# Designing a minibinder for a ribbon-helix-helix protein

The target is a ribbon-helix-helix domain-containing protein from Pseudomonadota.

Target sequence: MCQIFASTDPELFAPVTRSVRIAGVVTSVRLEAMFWSRLDEIAASQQMPTGRFLSVLYDEVVELRGEIGNFASLLRVICCRHAETSAAAAGRRMLDSSAA

Starting binder: DEIDIDFQAYEDEENNRLIIYITDINGNRYRGIIKYKDLPDSLYDLFVGDEAVTIEVIEYEHKDDYLKIKFRIKGESEYITLEIKDDESQFRQ

The predicted pose of the binder on its target:
């Protein structure tokens, strides 16, 4: 059990910094590489470049909740929620297909 | 591993300049002021653009009156040094 997790490819959690325009200010955002890959996928599904997606997301969260305490934490959670939704959708396709 | 610093860049269009704040791992904040004419064209997307730009910070050096950061835009071969010292801030290649 522990060896499966301990052998996780270090490139997946290598920190990556991108500049992103947040609330009109160009801001550095540091996330593990795996999360950036997921955010790129989510942004593509919304037909937006990642930078624009993050800017829009920030504005929408502030509009709904008045503030954001930790944007990086929110982004990681969104990536996890997206992975859960994608896994659920993939499971349905496997059950519906003769290959399942 | 990547050096843990954060930055924010504000456009001061009235005065044709960019104001950059850098926060180090200890929470110390440094302010740099760079006129648009002194901003290399290759760095516009990083500090002025709307697209996410990946950077790699290689070195970080702090002294009493300035901060020096060596970095590269991912995919580019040249490293750029940013020296933060208020209105004497500058980029060097």
């Amino acid at each position: 059990m522990c060896q499966i997790f301990a052998s996780t490819d270090p490139e997946l959690f290598a920190p990556v910094t991108r500049s992103v325009r947040i609330a009109g200010v160009v801001t550095s955002v540091r996330l593990e590489a795996m999360f950036w890959s997921r955010l790129d996928e989510i942004a593509a599904s919304q037909q937006m470049p990642t930078g624009r997606f993050l800017s829009v997301l920030y504005d929408e969260v502030v509009e709904l909740r008045g503030e954001i305490g930790n944007f990086a934490s929110l982004l990681r959670v969104i990536c996890c929620r997206h992975a859960e939704t994608s896994a659920a959708a993939a499971g349905r396709r496997m059950l519906d297909s003769s290959a399942a | 591993d990547e050096i843990d610093i954060d930055f924010q860049a504000y456009e001061d269009e009235e005065n044709n300049r960019l104001i950059i704040y850098i926060t180090d791992i200890n929470g110390n904040r440094y302010r740099g002021i760079i006129k648009y004419k002194d901003l290399p064209d290759s760095l516009y997307d990083l500090f002025v653009g709307d697209e996410a730009v990946t950077i790699e910070v290689i070195e970080y050096e702090h002294k009493d009156d300035y901060l020096k950061i060596k970095f590269r835009i991912k995919g580019e071969s040249e490293y750029i040094t940013l020296e933060i010292k208020d209105d004497e801030s500058q980029f060097r290649q």

Every structure and binding effect here is a computed prediction, with nothing measured.

## Step 1: E2N

Binder loop residue E2 only grazes the target's R30. Does E2N enhance binding? No, predicted binding drops sharply, and the variant finds no reliable placement. Losing a negative charge near arginine may matter, but so faint a contact hardly explains the drop.

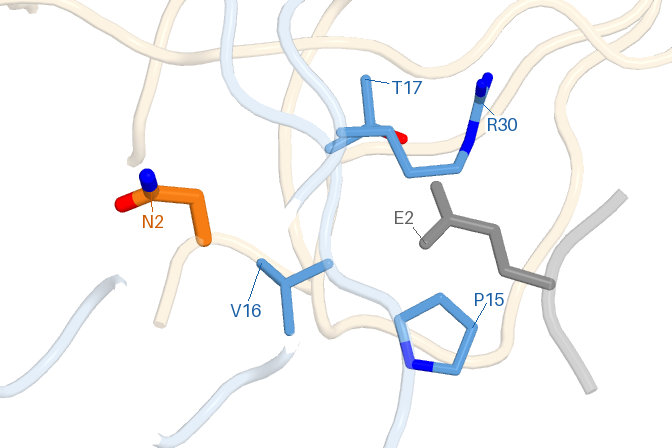
E2N overlaid on the earlier pose near target P15, V16, T17 and R30, with the old side chain gray, the new one orange and target residues blue. Throughout, dashed lines are the polar contacts of just the one model drawn; the text goes by what most predictions agree on, which may be fewer bonds.

## Step 2: I5F, D6E and V48A

In the binder, loop residue I5 has a backbone hydrogen bond to target R30, and first-strand D6 a salt bridge to it. Helix residue V48 has a backbone hydrogen bond to target R21. Is binding lost with I5F, D6E and V48A? Yes, it is predicted to decline. The pose becomes uncertain, and no single change can be blamed.

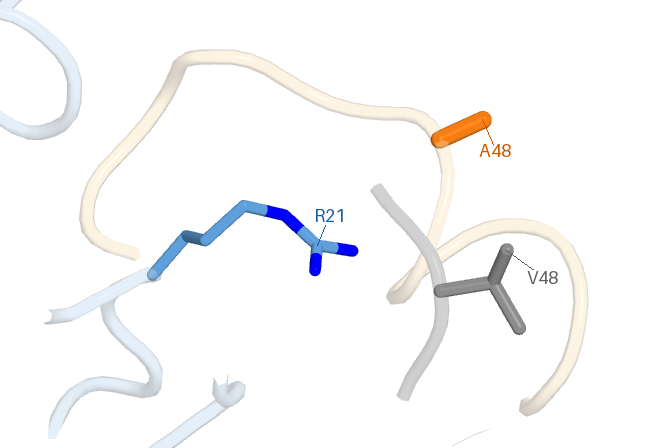
V48A overlaid on the earlier pose beside target R21.

## Step 3: A9L and V48F

Binder A9, in the first strand, pairs backbones with target V26, while V48 bonds to target R21. How would a binder carrying A9L and V48F fare? Likely better than the start, so this becomes the working design.

L9 keeps the pairing and adds packing against V26, as does binder L46, while F48 only brushes R21. Covering the hydrophobic valine plausibly helps, though the changes arrive together.

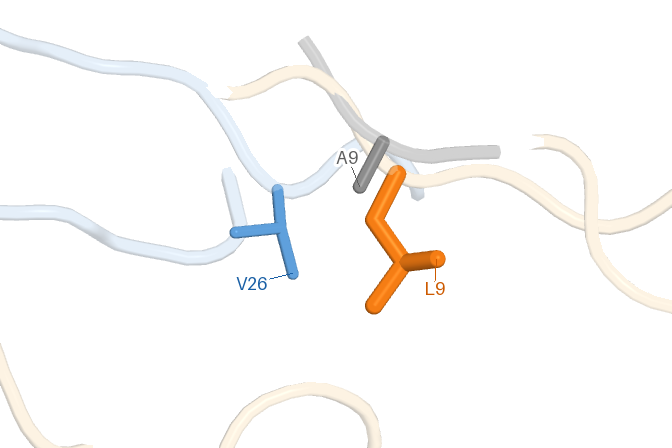
A9L beside target V26.

## Step 4: F47Y

Binder helix residue F47 rests against target V26 and has a backbone hydrogen bond to R21. Does F47Y strengthen binding? No, predicted binding is far weaker, with no dependable pose. Tyrosine adds only a hydroxyl, which may lack room or a polar partner here.

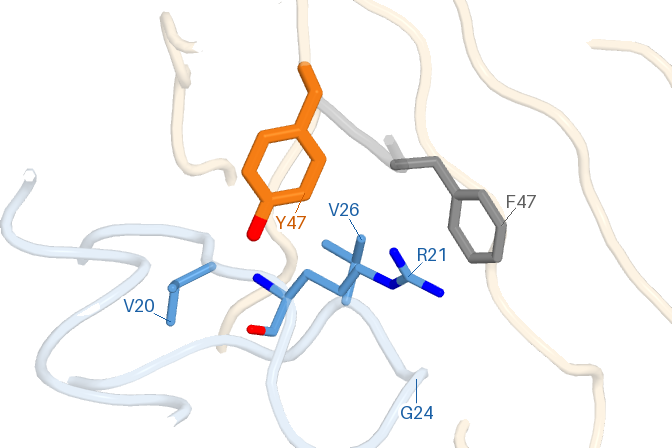
F47Y overlaid on the earlier pose near target V20, R21, G24 and V26.

## Step 5: L9A, D50G and E51K

Binder L9 covers target V26. Loop residue D50 lies against target P49 and R52 and bonds backbone to backbone with G51 and R52, while its neighbor E51 touches the target only lightly. Do L9A, D50G and E51K cost binding? Yes, heavily, in the prediction.

No trustworthy pose emerges. Less cover for V26, a floppier loop and added positive charge near arginines could each contribute.

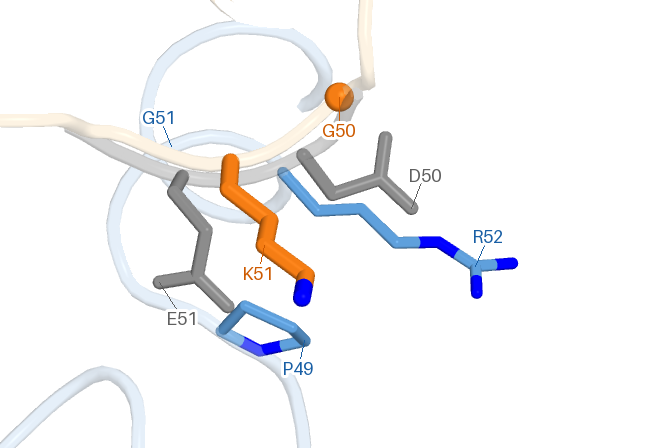
D50G and E51K overlaid on the earlier pose near target P49, G51 and R52.

## Step 6: V53T

Binder V53, in the fourth strand, pairs backbones with target S19 and packs against it. How would V53T compare with the working design? Likely better, and it is carried forward.

T53 keeps the pairing but not the packing. Binder F7 now leans on S19, and D4 and I5 gain contacts with R30, though L46 leaves V26. Threonine has valine's strand-friendly branching and may better suit a polar serine neighbor, but no new hydrogen bond from it confirms this.

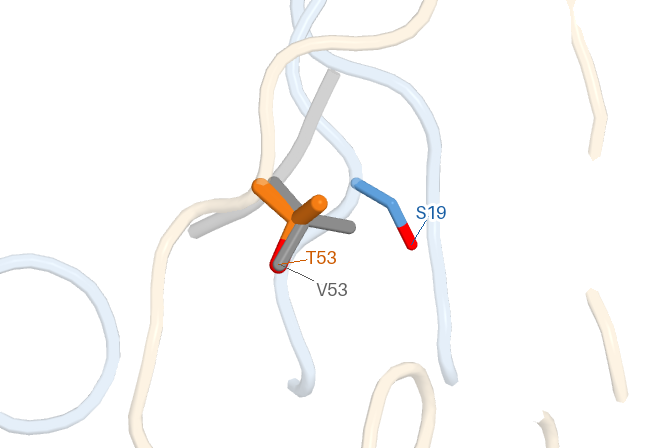
V53T beside target S19.

## Step 7: Y10F and D50K

Binder Y10, in the first strand, packs against target V25, and D50 holds the target's P49–R52 stretch. Do Y10F and D50K improve binding? No, it is predicted to be much weaker.

F10 still meets V25, but K50 retains only the backbone bond to R52. Lysine probably sits poorly near target R21 and R52, although Y10F may share the blame.

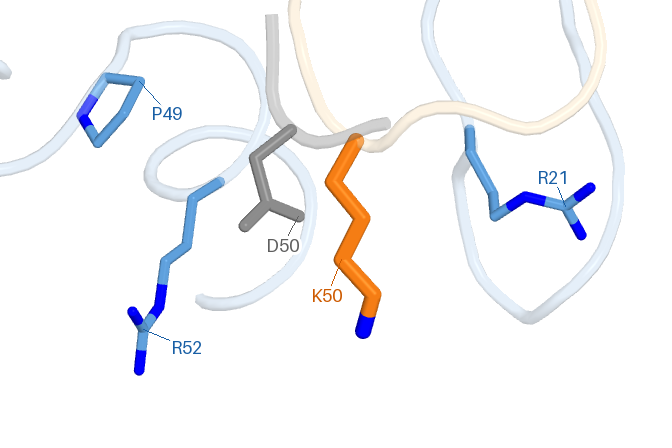
D50K near target R21, P49 and R52.

## Step 8: I5V and A52I

Binder I5 has its backbone bond to target R30, and loop residue A52 nestles against target R18 and T50. Is binding lost with I5V and A52I? Yes, the modelled loss is large and the pose unresolved. Isoleucine may overfill alanine's space, but I5V cannot be ruled out.

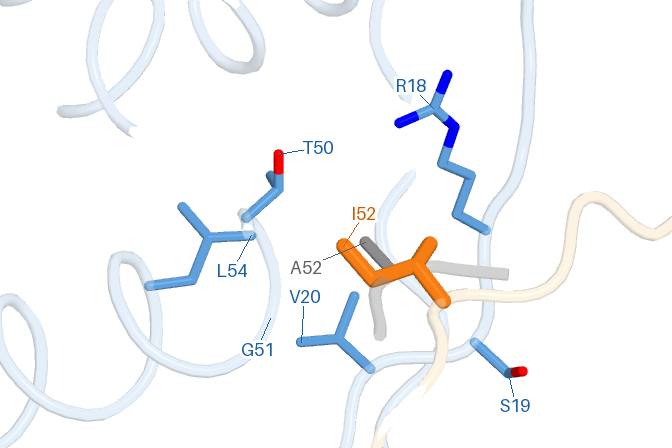
A52I near target R18, S19, V20, T50, G51 and L54.

## Step 9: I5F, Y10F and D50N

Binder I5, Y10 and D50 contact target R30, V25 and the P49–R52 stretch, respectively. Where would I5F, Y10F and D50N leave the binder? Likely far behind the working design.

F5 and F10 preserve their contacts, while N50, like K50, keeps only the R52 backbone bond. This suggests aspartate's charge matters, since asparagine has a similar shape, but both variants also carry Y10F.

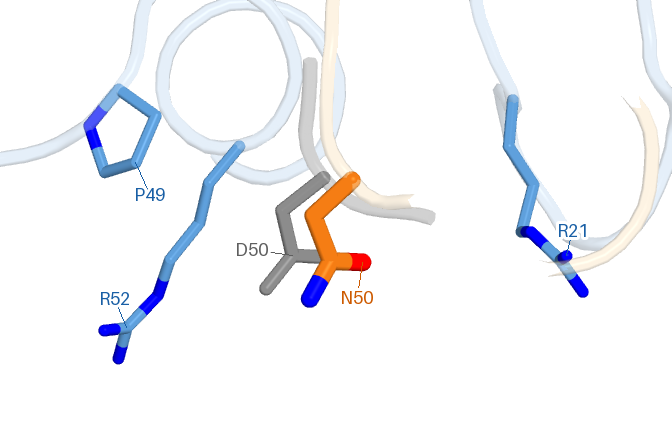
D50N near target R21, P49 and R52.

## Step 10: L9K

Binder L9 both pairs with and packs against target V26. Does L9K enhance binding? No, predicted binding falls steeply, and no convincing pose remains. A charged side chain is probably a poor cover for valine.

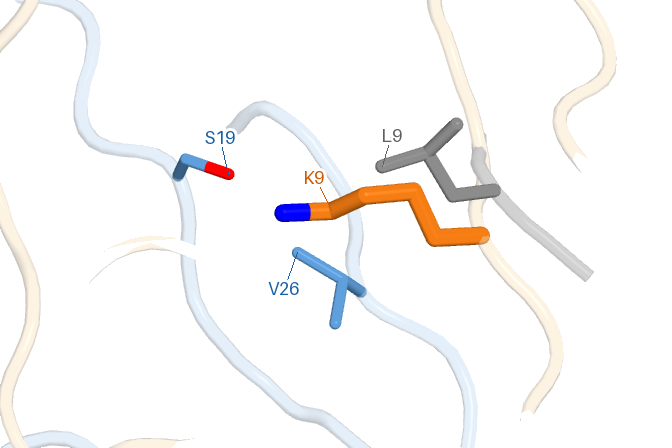
L9K near target S19 and V26.

## Step 11: D6N, L9F and F48M

Binder D6 forms a salt bridge with target R30, while L9 and now F48 press against V26. Does binding suffer with D6N, L9F and F48M? Yes, it is predicted to suffer greatly.

N6 hydrogen-bonds to target S28 instead, and binder E2 picks up R30. F9 keeps only its backbone pairing, and M48 has no lasting contact. Uncovering V26 is a plausible cause.

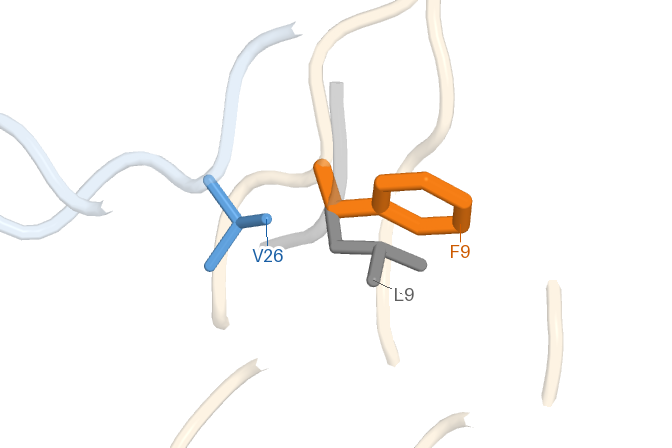
L9F beside target V26.

## Step 12: D6G, Y10H and Y60F

Binder D6 bridges to target R30, Y10 rests on V25, and fourth-strand Y60 makes no consistent target contact. How would D6G, Y10H and Y60F fare? Likely better than the working design, and all three are kept.

G6 merely skims S28, binder E2 takes over the R30 salt bridge, and H10 stays on V25. The bonds from binder I5 to R30 and T54 to R18 disappear. These shifts do not clearly explain the gain or credit any one change.

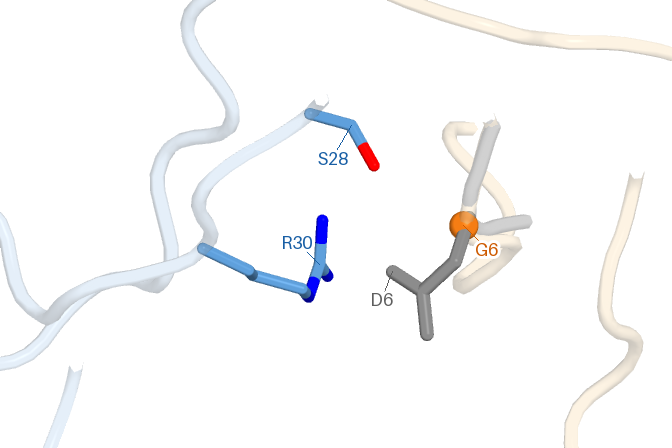
D6G near target S28 and R30.

## Step 13: L9M, H10A and A52E

Binder L9 and H10 cover target V26 and V25, and A52 fits against R18 and T50. Do L9M, H10A and A52E strengthen binding? No, predicted binding is far poorer, with no settled pose. Alanine may leave V25 bare, and glutamate, like isoleucine earlier, may be too large at position 52. Neither is tested alone.

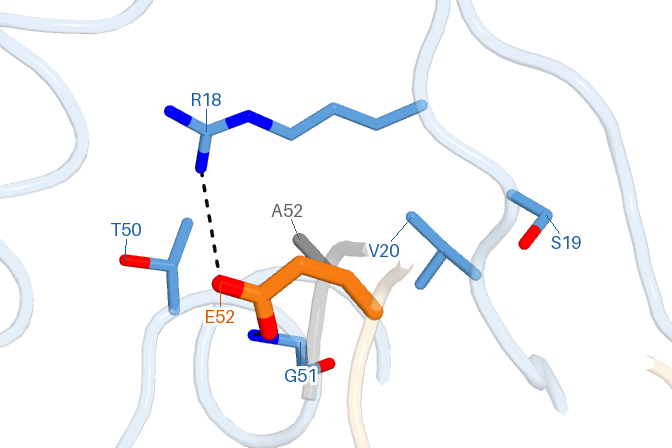
A52E near target R18, S19, V20, T50 and G51.

## Step 14: L9N, F47A and F48L

Binder L9, F47 and F48 all meet target V26, with F47 also reaching S19 and F48 reaching R21. Is binding lost with L9N, F47A and F48L? Yes, a large decline is predicted, and the placement is uncertain. Together, the changes probably dismantle the hydrophobic cluster around V26.

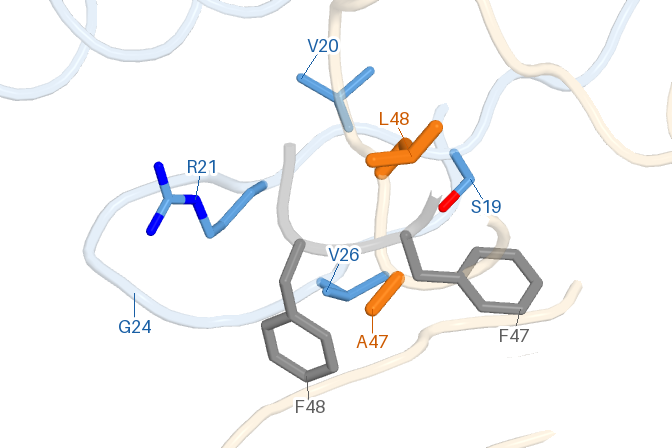
F47A and F48L overlaid on the earlier pose near target S19, V20, R21, G24 and V26.

## Step 15: F7Y, L9W and H10I

Binder F7, in the first strand, packs against target S19 and S28 and pairs backbones with S28. L9 and H10 cover V26 and V25. How would F7Y, L9W and H10I compare? Likely much worse than the working design.

Y7 adds hydrogen bonds to S19 and T27, and I10 holds V25. However, W9 stops packing on V26, F47 leaves S19 and F48 lets go of R21. Tryptophan's bulk may displace these helix residues.

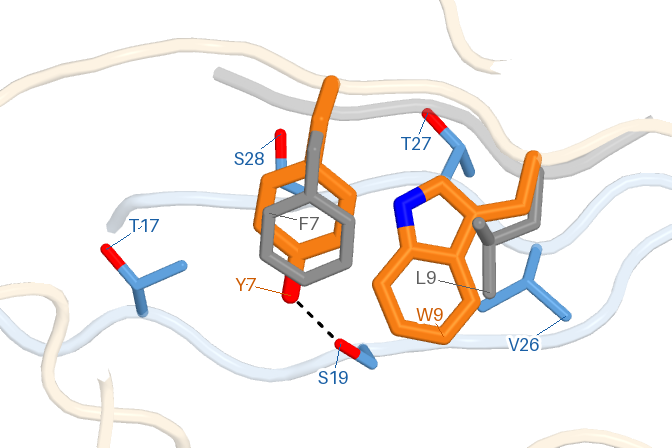
F7Y and L9W near target T17, S19, V26, T27 and S28.

## Step 16: L9F

Binder L9 shares target V26 with F47 and F48. Does L9F alone enhance binding? No, it reduces predicted binding.

F9 still pairs with and packs against V26, but F47 loses its packing on S19 and V26, and F48 its packing on R21. The larger ring seems to crowd its neighbors.

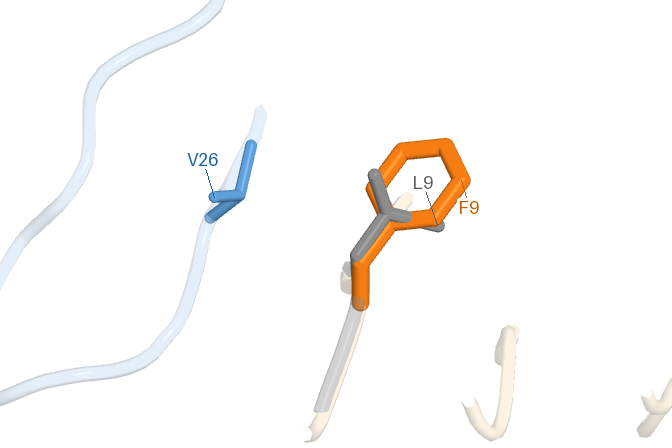
L9F beside target V26.

## Step 17: D4Q, E51A and I55K

Binder loop residue D4 forms a salt bridge with target R30, E51 grazes S19, V20 and G51, and fourth-strand I55 pairs backbones with T17. Do D4Q, E51A and I55K cost binding? Yes, the predicted cost is large, and no reliable pose is found. Each makes the binder more positive, which may be unwelcome on this arginine-rich surface.

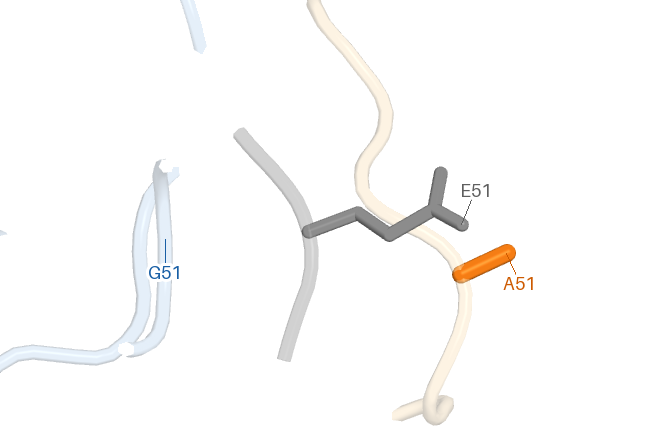
E51A overlaid on the earlier pose beside target G51.

## The final design

The best design comes from step 12 and carries D6G, A9L, Y10H, V48F, V53T and Y60F. It is predicted to bind far better than the start, with a confidently modelled interface.

Final binder: DEIDIGFQLHEDEENNRLIIYITDINGNRYRGIIKYKDLPDSLYDLFFGDEATTIEVIEFEHKDDYLKIKFRIKGESEYITLEIKDDESQFRQ

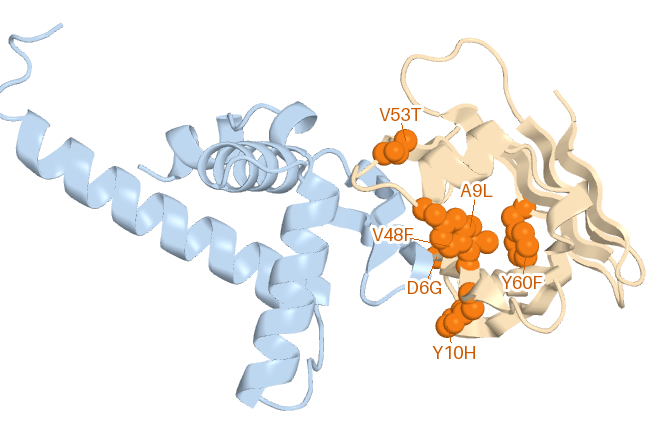
The final complex, with the target pale blue, the binder pale orange and side chains that differ from the start as orange spheres.

## What this target wants

The predictions favor backbone pairing along the target's strands: binder F7 with S28, L9 with V26, T53 with S19 and I55 with T17. Threonine is preferred to valine at position 53.

They also favor a snug hydrophobic cluster on target V26, built from binder L9, F47 and F48, with H10 covering V25. Lysine or phenylalanine at position 9 and tyrosine at 47 each weaken predicted binding on their own.

Acidic binder residues meet the target's arginines: E2 and D4 at R30, and D50 at R21, where it also holds the P49–R52 stretch. D6 appears dispensable. The predictions argue against removing the other acids, adding lysines at the interface or enlarging A52, though most of that evidence comes from combined changes.